Nanobody substitutions against an NRDE family protein from Gammaproteobacteria

The binder, a nanobody, covered a patch of the target where one edge of a helix lies beside a strand and the loop leading into it. The patch offered acidic and greasy positions on the helix, and arginines, a leucine and a histidine along the strand. The target was an NRDE family protein from Gammaproteobacteria, and the sequence shown may be only one of its domains. Structures and binding outcomes alike were computed, not measured at the bench.

Target sequence: MCTLSWVYHGNNHYEVYFNRDEQRSRLPALEPQSVLIDGVHCLMPIDPVGGGSWISTNEHGVTVCLLNFYQGMTPNGELTSRGLIIKRLASSCSSQTVDSRLLDMDLSSFAPFTVVSFDTRRTANETVLWTWDGEQLRRSHAFAPIVSAAMHFEEARQYRLKLFNELITTMPDQEVGRLFHQTYDANYPHLSPLMERNDARTVSFTSVVVSSSKQEMNYQSIDNHRNVDFRTSLSCLKNDIVEQGVFK

Starting nanobody sequence: QVQLVESGGGSVQAGGSLRLSCAASGNTDIIFAFGWFRQAPGKEREGVAALVTPRGTTYYADSVKGRFTVSLDNAKNTVYLQMNSLKPEDTALYYCAASTTYRKGKLLPPELYNYWGQGTQVTVSA

The two are predicted to dock like this:
Amino acid sequence: MCTLSWVYHGNNHYEVYFNRDEQRSRLPALEPQSVLIDGVHCLMPIDPVGGGSWISTNEHGVTVCLLNFYQGMTPNGELTSRGLIIKRLASSCSSQTVDSRLLDMDLSSFAPFTVVSFDTRRTANETVLWTWDGEQLRRSHAFAPIVSAAMHFEEARQYRLKLFNELITTMPDQEVGRLFHQTYDANYPHLSPLMERNDARTVSFTSVVVSSSKQEMNYQSIDNHRNVDFRTSLSCLKNDIVEQGVFK
Amino acid sequence: QVQLVESGGGSVQAGGSLRLSCAASGNTDIIFAFGWFRQAPGKEREGVAALVTPRGTTYYADSVKGRFTVSLDNAKNTVYLQMNSLKPEDTALYYCAASTTYRKGKLLPPELYNYWGQGTQVTVSA
């Protein structure tokens, strides 16, 4: 259960926004880590349950997001954690490399998922997503927002789409993502981008800023009262990855 | 929107060769596979060959394996079907198709192809 949106600010600058919703019983994620994968410096938060992630960005300016695709068919047998797909894609030097890596993977042990990638060589109209439905892999064009929900999917999708389109028409482009992902409607808490149910809630908000000189991941942990519990920020630098510290 | 335009059909004697072309235009970056299909009079449309983009992995029906070759020119977004050692049984209307779907190791059925060309006739005389 997640919500993803993004904005391109010209060909060399984009921002990506991700609300992660989880069951209240799930262990908290680790804040963003700097990891070296195939010689590439990558930033990602860590889900300790599977040791994987749902979002990464790297020194090449490539960002990869993963959402559960609940409308697909879960394969029989023992499942491999979908979060490990992010680790296999995180070092990609382009969206074309993301594509070729997905083609090379044996996806048959993974529950269904959607992957979206971003890089500075593409524009908003060229954003591609890949859907694994448990049997086949599909490419399509991606349009913000992307909604992942197990229950009330069509209602959640329609509500969040209507809200996002309203914000696009009434707000400056650079404000839309933050305002959208912060929206809580007390009349429809389960449909809100800042989501709340008895069994699950939005547990974190991640934003990624990529420009020609910077790849920065900002992470906000969300408490049980929909307030920011803590926040952190990490950046890639051309020579070395430098942690910018924890902000509260 | 993807548009597919076939060319290269015609008549040939048994044992001859033809090369079909299919030029793709529009939103081609979401195409996962190109396929060639054929439909003989009174028969169902059948898969002949497929090519996964942009890597170029190919798949063939058993009836054409070793005789037909599918290839892709990425720069022109054009897929080709080289047909050698043609038999009268190869006589059919040949279609180029494109899919945004991939299944490893298989020709996709026609229902999984999103975009279709107009067809080009191939006639092989005895």
């Amino acid at each position: 259960m997640c919500t993803l949106s993004w904005v391109y600010h010209g060909n060399n600058h984009y921002e990506v926004y991700f609300n992660r919703d989880e069951q209240r019983s799930r262990l908290p994620a680790l804040e963003p880590q700097s990891v070296l994968i195939d010689g590439v410096h990558c930033l990602m938060p860590i889900d300790p349950v599977g040791g994987g992630s749902w979002i990464s960005t790297n020194e090449h300016g490539v960002t990869v997001c993963l959402l559960n695709f609940y409308q697909g068919m879960t394969p029989n047998g023992e499942l491999t954690s979908r979060g490990l797909i992010i680790k296999r894609l995180a070092s990609s030097c382009s969206s074309q490399t993301v594509d070729s890596r997905l083609l090379d993977m044996d996806l048959s042990s993974f529950a269904p998922f959607t992957v979206v990638s971003f890089d500075t060589r593409r524009t908003a109209n060229e954003t591609v997503l890949w859907t694994w439905d448990g049997e086949q892999l599909r490419r399509s064009h991606a349009f913000a927002p992307i909604v992942s929900a197990a229950m009330h999917f069509e209602e959640a999708r329609q509500y969040r789409l209507k809200l996002f389109n309203e914000l696009i028409t009434t707000m400056p482009d650079q404000e839309v993502g933050r305002l959208f992902h912060q929206t809580y409607d007390a009349n429809y808490p389960h449909l809100s981008p800042l989501m709340e149910r008895n069994d699950a809630r939005t547990v974190s908000f991640t934003s990624v800023v990529v420009s020609s000189s910077k790849q920065e991941m900002n992470y906000q942990s969300i408490d049980n009262h929909r307030n920011v519990d803590f926040r952190t920020s990490l950046s890639c630098l051309k020579n070395d990855i430098v942690e910018q510290g924890v902000f509260k | 929107q993807v548009q597919l335009v076939e060319s290269g059909g015609g008549s040939v004697q048994a044992g001859g060769s033809l090369r079909l072309s299919c030029a793709a235009s529009g939103n081609t970056d979401i195409i996962f596979a190109f396929g060639w299909f054929r439909q003989a009079p009174g028969k169902e449309r059948e898969g002949v060959a497929a090519l996964v983009t942009p890597r170029g992995t190919t798949y063939y029906a058993d009836s054409v394996k070793g005789r037909f070759t599918v290839s892709l020119d990425n720069a022109k977004n054009t897929v080709y079907l080289q047909m050698n050692s043609l038999k009268p049984e190869d006589t059919a209307l040949y279609y180029c198709a494109a899919s945004t779907t991939y299944r490893k190791g298989k020709l996709l059925p026609p229902e999984l192809y999103n975009y279709w060309g107009q067809g080009t006739q191939v006639t092989v005389s005895a």

Residues are numbered sequentially along each chain, not by an antibody scheme. In the starting model, the binder's first loop (CDR1, residues 27 to 32) ran along target Arg139, Ser140 and His141, with Phe32 also reaching Leu103. In the second loop (CDR2), Arg55 formed a salt bridge with target Asp104. In the third (CDR3), Thr100 and Tyr102 paired through their backbones with target Arg139 and Leu137, while Arg103 formed a salt bridge with Glu135. This design was the first current lead.

1. The mutant with lysine in place of Thr100 and asparagine in place of Arg103, both in CDR3, was predicted to bind far more weakly than the current lead. Thr100 had paired with target Arg139 through its backbone, and Arg103 had held Glu135 and Gln136. The model found no reliable placement for the mutant. Lysine probably brought unwelcome positive charge close to Arg139, though the two substitutions were not separated. The lead was unchanged.

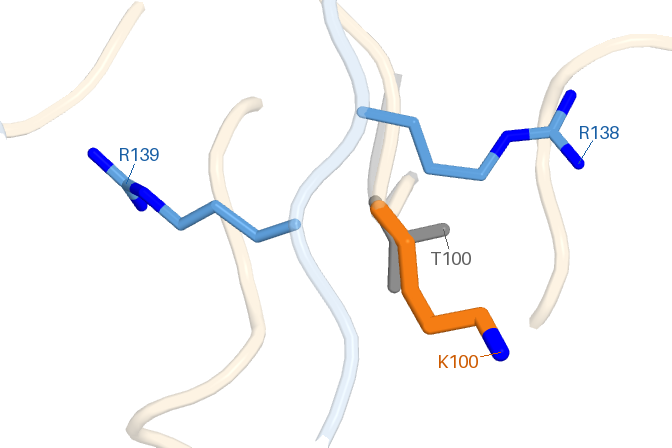
Lysine in place of Thr100 (orange; old side chain gray), laid onto the earlier design's pose, with target Arg138 and Arg139 in blue. Throughout, dashed lines are the polar contacts of just the one model drawn; a bond that most other predictions lack is treated as absent in the text.

2. Following the substitution of serine for Pro54 in CDR2 and phenylalanine for Tyr102 in CDR3, predicted binding was greatly reduced. Pro54 had made only slight contact with target Asp99 and Arg139. Tyr102 had packed on Leu103 and paired with Leu137 through its backbone. No dependable pose emerged, and the earlier contacts did not explain why such modest changes cost so much. The lead was unchanged.

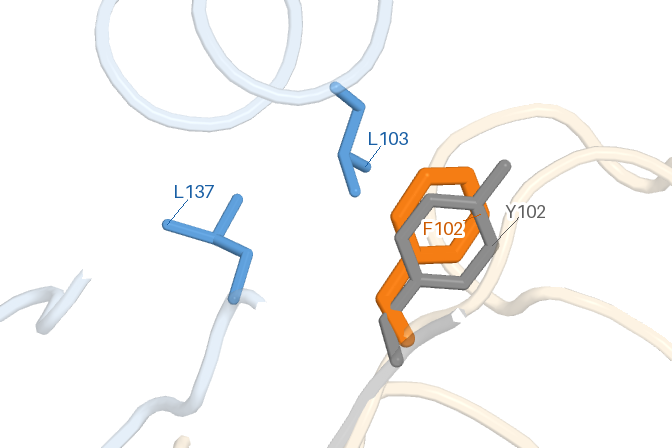
Phenylalanine in place of Tyr102, with target Leu103 and Leu137.

3. According to the prediction, the mutant with tyrosine in place of Phe32 in CDR1 and lysine in place of Arg103 in CDR3 bound far better than the current lead. Tyr32 kept its packing on target Leu103 and Arg139 and gained hydrogen bonds to Asp99 and Trp130, plausibly because its ring now carried a hydroxyl. Lys103 lost the salt bridge with Glu135 and only grazed Gln136. Elsewhere, the backbones of Asp29 and Ile30 gained hydrogen bonds to Arg139, while that of Thr53 lost one. The pair became the new lead, with credit still undivided.

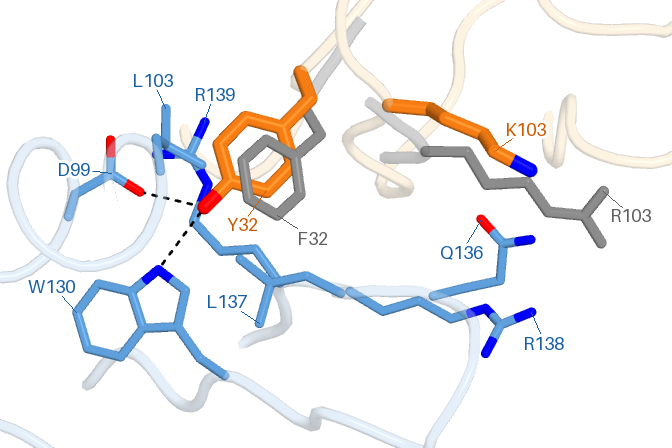
Tyrosine in place of Phe32 and lysine in place of Arg103, with target Asp99, Leu103, Trp130, Gln136, Leu137, Arg138 and Arg139.

4. The affinity of the mutant with aspartate in place of Asn27, at the start of CDR1, probably sank below that of the current lead. Asn27 had packed on target His141, and Asp27 did the same. The substitution added a negative charge without altering the listed contacts, so they gave no reason for the loss. The lead kept Asn27.

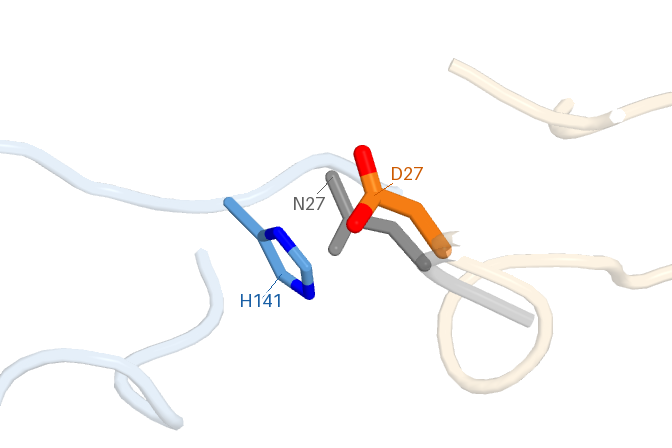
Aspartate in place of Asn27, with target His141.

5. Against the target, the mutant with tryptophan in place of Pro54 and lysine in place of Arg55, neighbors in CDR2, was predicted to perform worse than the current lead. Trp54 kept the packing on target Leu103 and extended it to Asp104. Lys55, however, made only marginal contact with Asp104, where Arg55 had formed a salt bridge. Loss of that charge pairing probably outweighed the added aromatic surface. The lead kept both original residues.

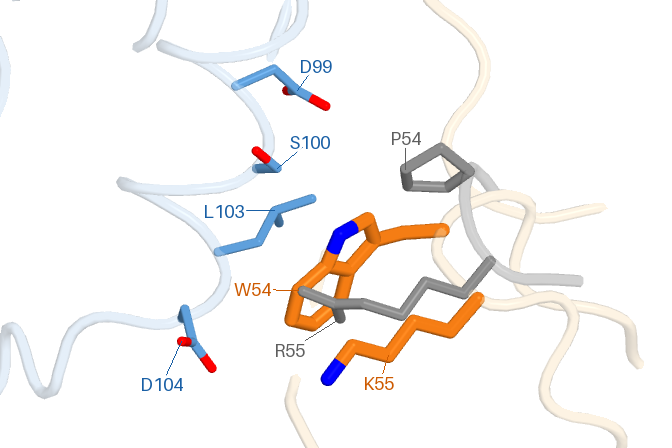
Tryptophan in place of Pro54 and lysine in place of Arg55, with target Asp99, Ser100, Leu103 and Asp104.

6. Phenylalanine in place of Asp29 in CDR1, together with tryptophan in place of Leu112 late in CDR3, made predicted binding weaker. Phe29 spread over target Asn125, Glu126, Val128 and His141 and kept its backbone hydrogen bond to Arg139, but the hydrogen bond from Asp29 to His141 was gone. Trp112 still packed on Gln136, as Leu112 had. The backbone bond from Ile30 to Arg139 also disappeared. Greasy contact perhaps did not repay the lost polar one, but the substitutions were tested together. Neither was carried forward.

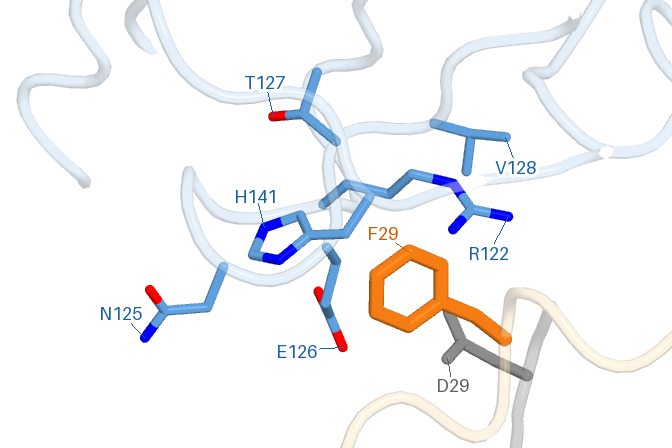
Phenylalanine in place of Asp29, with target Arg122, Asn125, Glu126, Thr127, Val128 and His141.

7. The mutant with phenylalanine in place of Tyr32 and tryptophan in place of Tyr102 was, compared with the current lead, predicted to be a far weaker binder. Tyr32 had hydrogen-bonded to target Asp99 and Trp130, and Tyr102 had packed on Leu103 beside its backbone pairing with Leu137. The mutant had no trustworthy pose. Phenylalanine could not replace the hydroxyl's polar contacts, a likely part of the loss, but the share due to Trp102 was unresolved. The lead was unchanged.

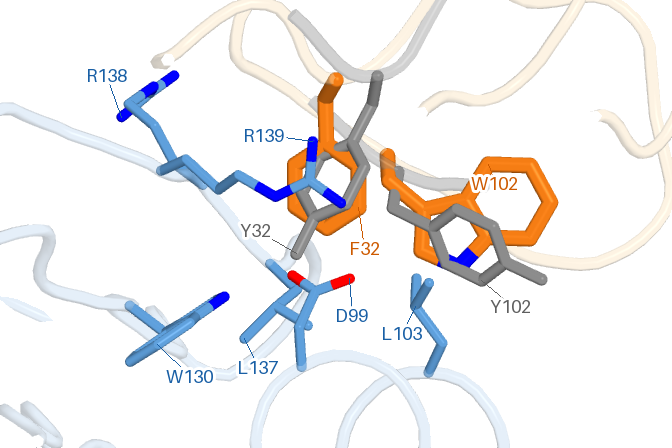
Phenylalanine in place of Tyr32 and tryptophan in place of Tyr102, with target Asp99, Leu103, Trp130, Leu137, Arg138 and Arg139.

8. Following the single substitution of asparagine for Thr100 in CDR3, predicted binding to the target was enhanced. The backbone pairing with target Arg139 remained, and the Asn100 side chain added a hydrogen bond to the backbone of the same residue. That extra polar contact, made without adding charge near the arginine, was the likely source of the gain. Asn100 entered the new lead.

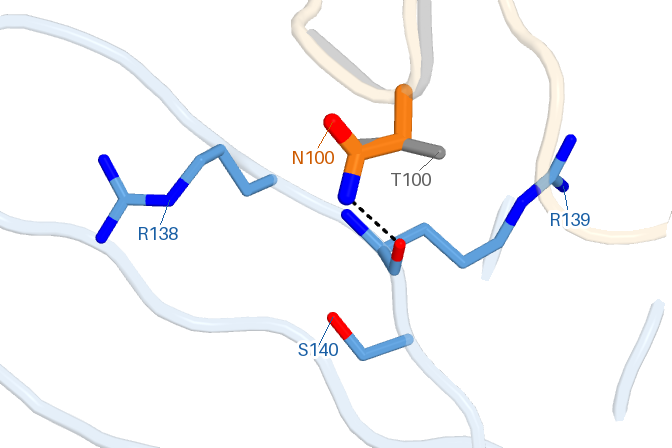
Asparagine in place of Thr100, with target Arg138, Arg139 and Ser140.

9. According to the prediction, the mutant with leucine in place of both Asp29 and Tyr32 bound the target far worse than the current lead. Leu29 packed on target Glu126, Val128 and His141 but lost the side-chain hydrogen bond to His141. Leu32 packed on Leu103, Trp130 and Arg139 but lost the hydrogen bonds to Asp99 and Trp130. Ile30 also let go of Arg139. Leucine has no polar group to restore those bonds, which probably contributed to the loss. The lead kept Asp29 and Tyr32.

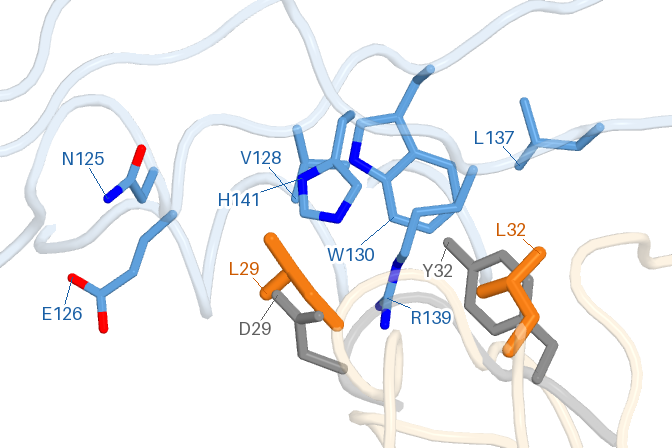
Leucine in place of Asp29 and of Tyr32, with target Asn125, Glu126, Val128, Trp130, Leu137, Arg139 and His141.

10. The affinity of the mutant with arginine in place of Ile30 and phenylalanine in place of Tyr32 probably sank far below that of the current lead. Ile30 had packed on target Arg139, Ser140 and His141, and Tyr32 had hydrogen-bonded to Asp99 and Trp130. No stable arrangement was predicted. A new positive charge beside Arg139 was probably unfavorable, but the effect of Arg30 could not be separated from that of Phe32. The lead was unchanged.

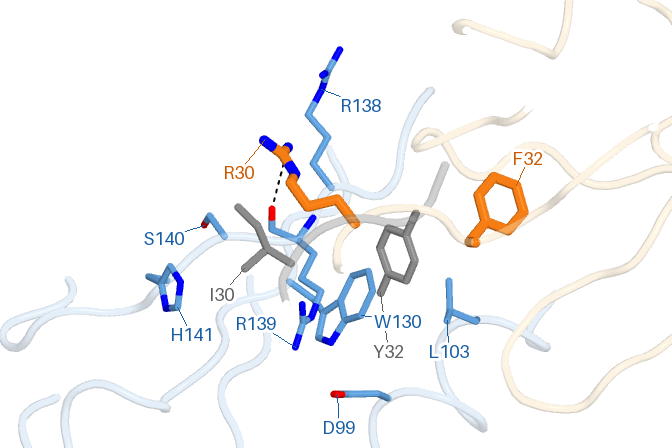
Arginine in place of Ile30 and phenylalanine in place of Tyr32, with target Asp99, Leu103, Trp130, Arg138, Arg139, Ser140 and His141.

11. Against the target, the mutant with valine in place of Asn27 and serine in place of Thr101 was predicted to perform far worse than the current lead. Val27 made little contact with target His141, where Asn27 had packed. Ser101 hydrogen-bonded to Arg138 but gave up the packing of Thr101 on Gln136 and Arg138, and Leu112 also lost its contact with Gln136. Serine's smaller side chain probably left less surface to pack. The lead kept Asn27 and Thr101.

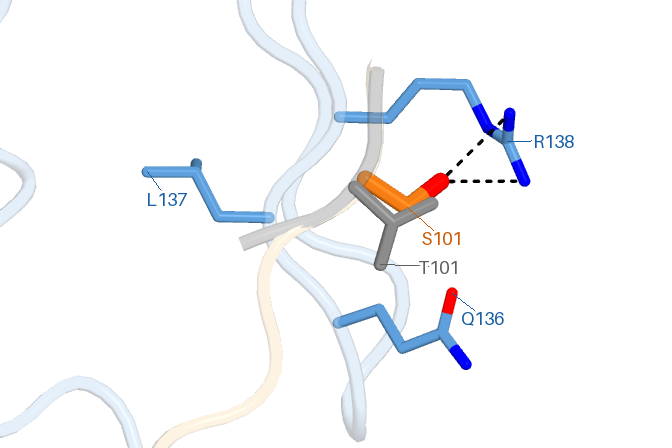
Serine in place of Thr101, with target Gln136, Leu137 and Arg138.

12. Phenylalanine in place of Tyr32, now tested alone, made predicted binding far weaker. Phe32 packed on target Leu103, Leu137, Arg138 and Arg139, but the hydrogen bonds to Asp99 and Trp130 vanished. The backbone bond from Ile30 to Arg139 and the packing of Leu112 on Gln136 went too. With the ring retained, the missing hydroxyl was the likeliest cause. Tyr32 stayed in the lead.

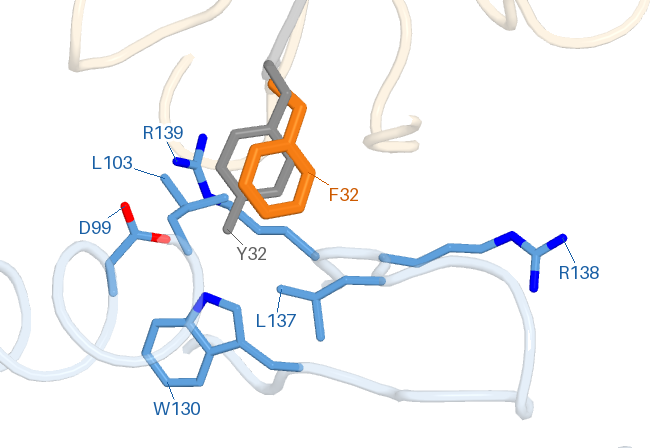
Phenylalanine in place of Tyr32, with target Asp99, Leu103, Trp130, Leu137, Arg138 and Arg139.

13. The mutant with aspartate in place of Asn27 and valine in place of Thr101 was, compared with the current lead, predicted to be the tighter binder. Asp27 packed on target His141 as Asn27 had, and Val101 packed on Gln136 and Arg138 as Thr101 had. With the listed contacts unchanged, the gain could not be explained from them or assigned to either residue. Both substitutions entered the new lead.

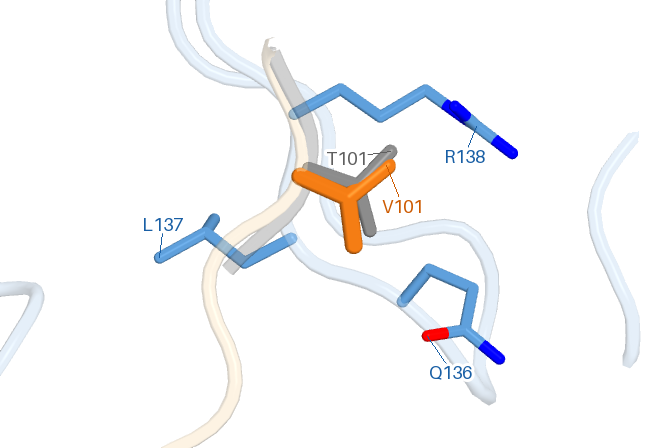
Valine in place of Thr101, with target Gln136, Leu137 and Arg138.

14. Following the substitution of tryptophan for Pro54 and lysine for Arg55, the CDR2 pair now tested on the newer lead, predicted binding was essentially unaltered. Trp54 packed on target Ser100, Leu103 and Asp104, and Lys55 this time formed a salt bridge with Asp104. Keeping the opposite charges paired probably helped this mutant hold level. The lead nevertheless retained Pro54 and Arg55.

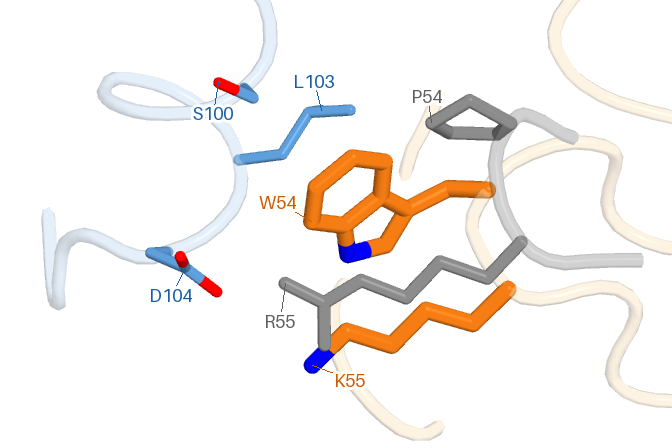
Tryptophan in place of Pro54 and lysine in place of Arg55, with target Ser100, Leu103 and Asp104.

15. According to the prediction, the mutant with lysine in place of Arg55 alone bound the target worse than the current lead. Arg55 had formed a salt bridge with target Asp104, whereas Lys55 settled into no lasting contact. Leu112 also lost its packing on Gln136. The missing charge pairing was the probable cause. Arg55 stayed in the lead.

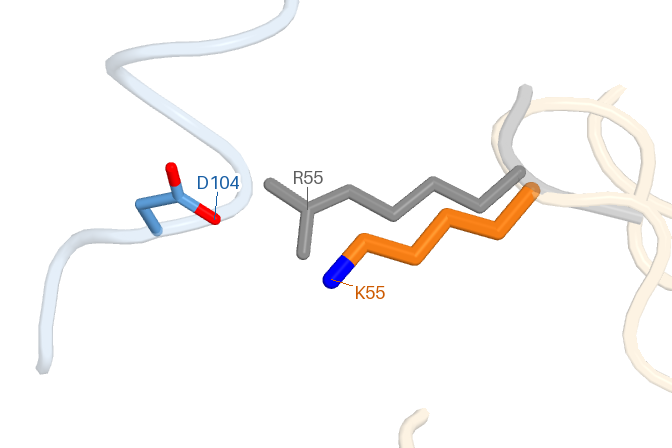
Lysine in place of Arg55, with target Asp104.

16. The affinity of the mutant with aspartate in place of Tyr32 and arginine in place of Val101 probably sank far below that of the current lead. Tyr32 had joined packing to hydrogen bonds with target Asp99 and Trp130, and Val101 had packed on Gln136 and Arg138. The model could not settle on a pose. Aspartate probably put negative charge unfavorably near Asp99, though Arg101 may have contributed. The lead was unchanged.

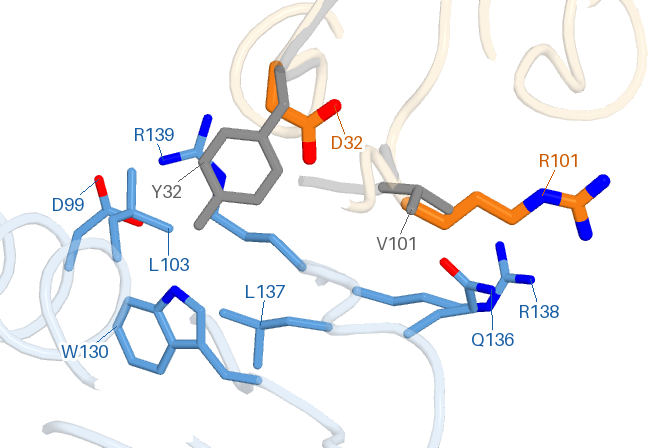
Aspartate in place of Tyr32 and arginine in place of Val101, laid onto the earlier design's pose, with target Asp99, Leu103, Trp130, Gln136, Leu137, Arg138 and Arg139.

17. Against the target, the mutant with asparagine in place of Tyr102 and tyrosine in place of Leu112 was predicted to perform far worse than the current lead. Tyr102 had packed on target Leu103 and paired with Leu137 through its backbone, and Leu112 had packed on Gln136. No convincing pose remained. Asparagine probably offered too little nonpolar surface for Leu103, but the two effects were not separated. The lead was unchanged.

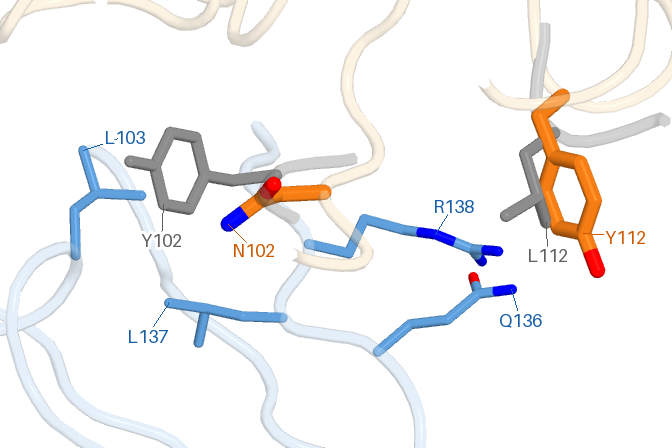
Asparagine in place of Tyr102 and tyrosine in place of Leu112, with target Leu103, Gln136, Leu137 and Arg138.

The best design overall was therefore the lead set by mutant 13. It carried Asp27, Tyr32, Asn100, Val101 and Lys103, and was predicted to bind far better than the starting nanobody.

Final nanobody sequence: QVQLVESGGGSVQAGGSLRLSCAASGDTDIIYAFGWFRQAPGKEREGVAALVTPRGTTYYADSVKGRFTVSLDNAKNTVYLQMNSLKPEDTALYYCAASNVYKKGKLLPPELYNYWGQGTQVTVSA

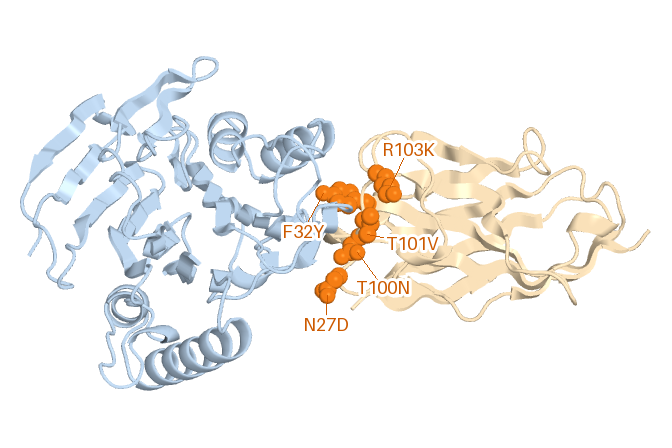
The whole final complex, with the target pale blue, the binder pale orange and the side chains that differ from the start shown as orange spheres.

What this target wants from a binder

The predictions most clearly favored tyrosine at binder position 32, where an aromatic ring packs on target Leu103 and a hydroxyl accompanies hydrogen bonds to Asp99 and Trp130. Phenylalanine alone was much worse, and leucine and aspartate failed in pairs. Position 55 favored a positive charge paired with Asp104. Arginine was the safer choice, since lysine held level only when it kept the salt bridge, beside Trp54.

At position 100, a small polar side chain able to reach the backbone of Arg139 was favored, and asparagine improved on threonine. Lysine there, and arginine at positions 30 and 101, appeared only in failed pairs, so added positive charge near Arg138 and Arg139 is best treated with caution.

Other lessons are tentative. Asp29, with its hydrogen bond to His141, was better kept than exchanged for a greasy residue. Tyr102 and Leu112 had no successful replacement, but every test there was paired. Position 101 accepted threonine or valine, while serine came with a poor result. The separate effects of Asp27 and Lys103 remain unresolved: aspartate at 27 lost alone on an earlier lead and gained beside Val101 on a later one, and Lys103 arrived together with Tyr32.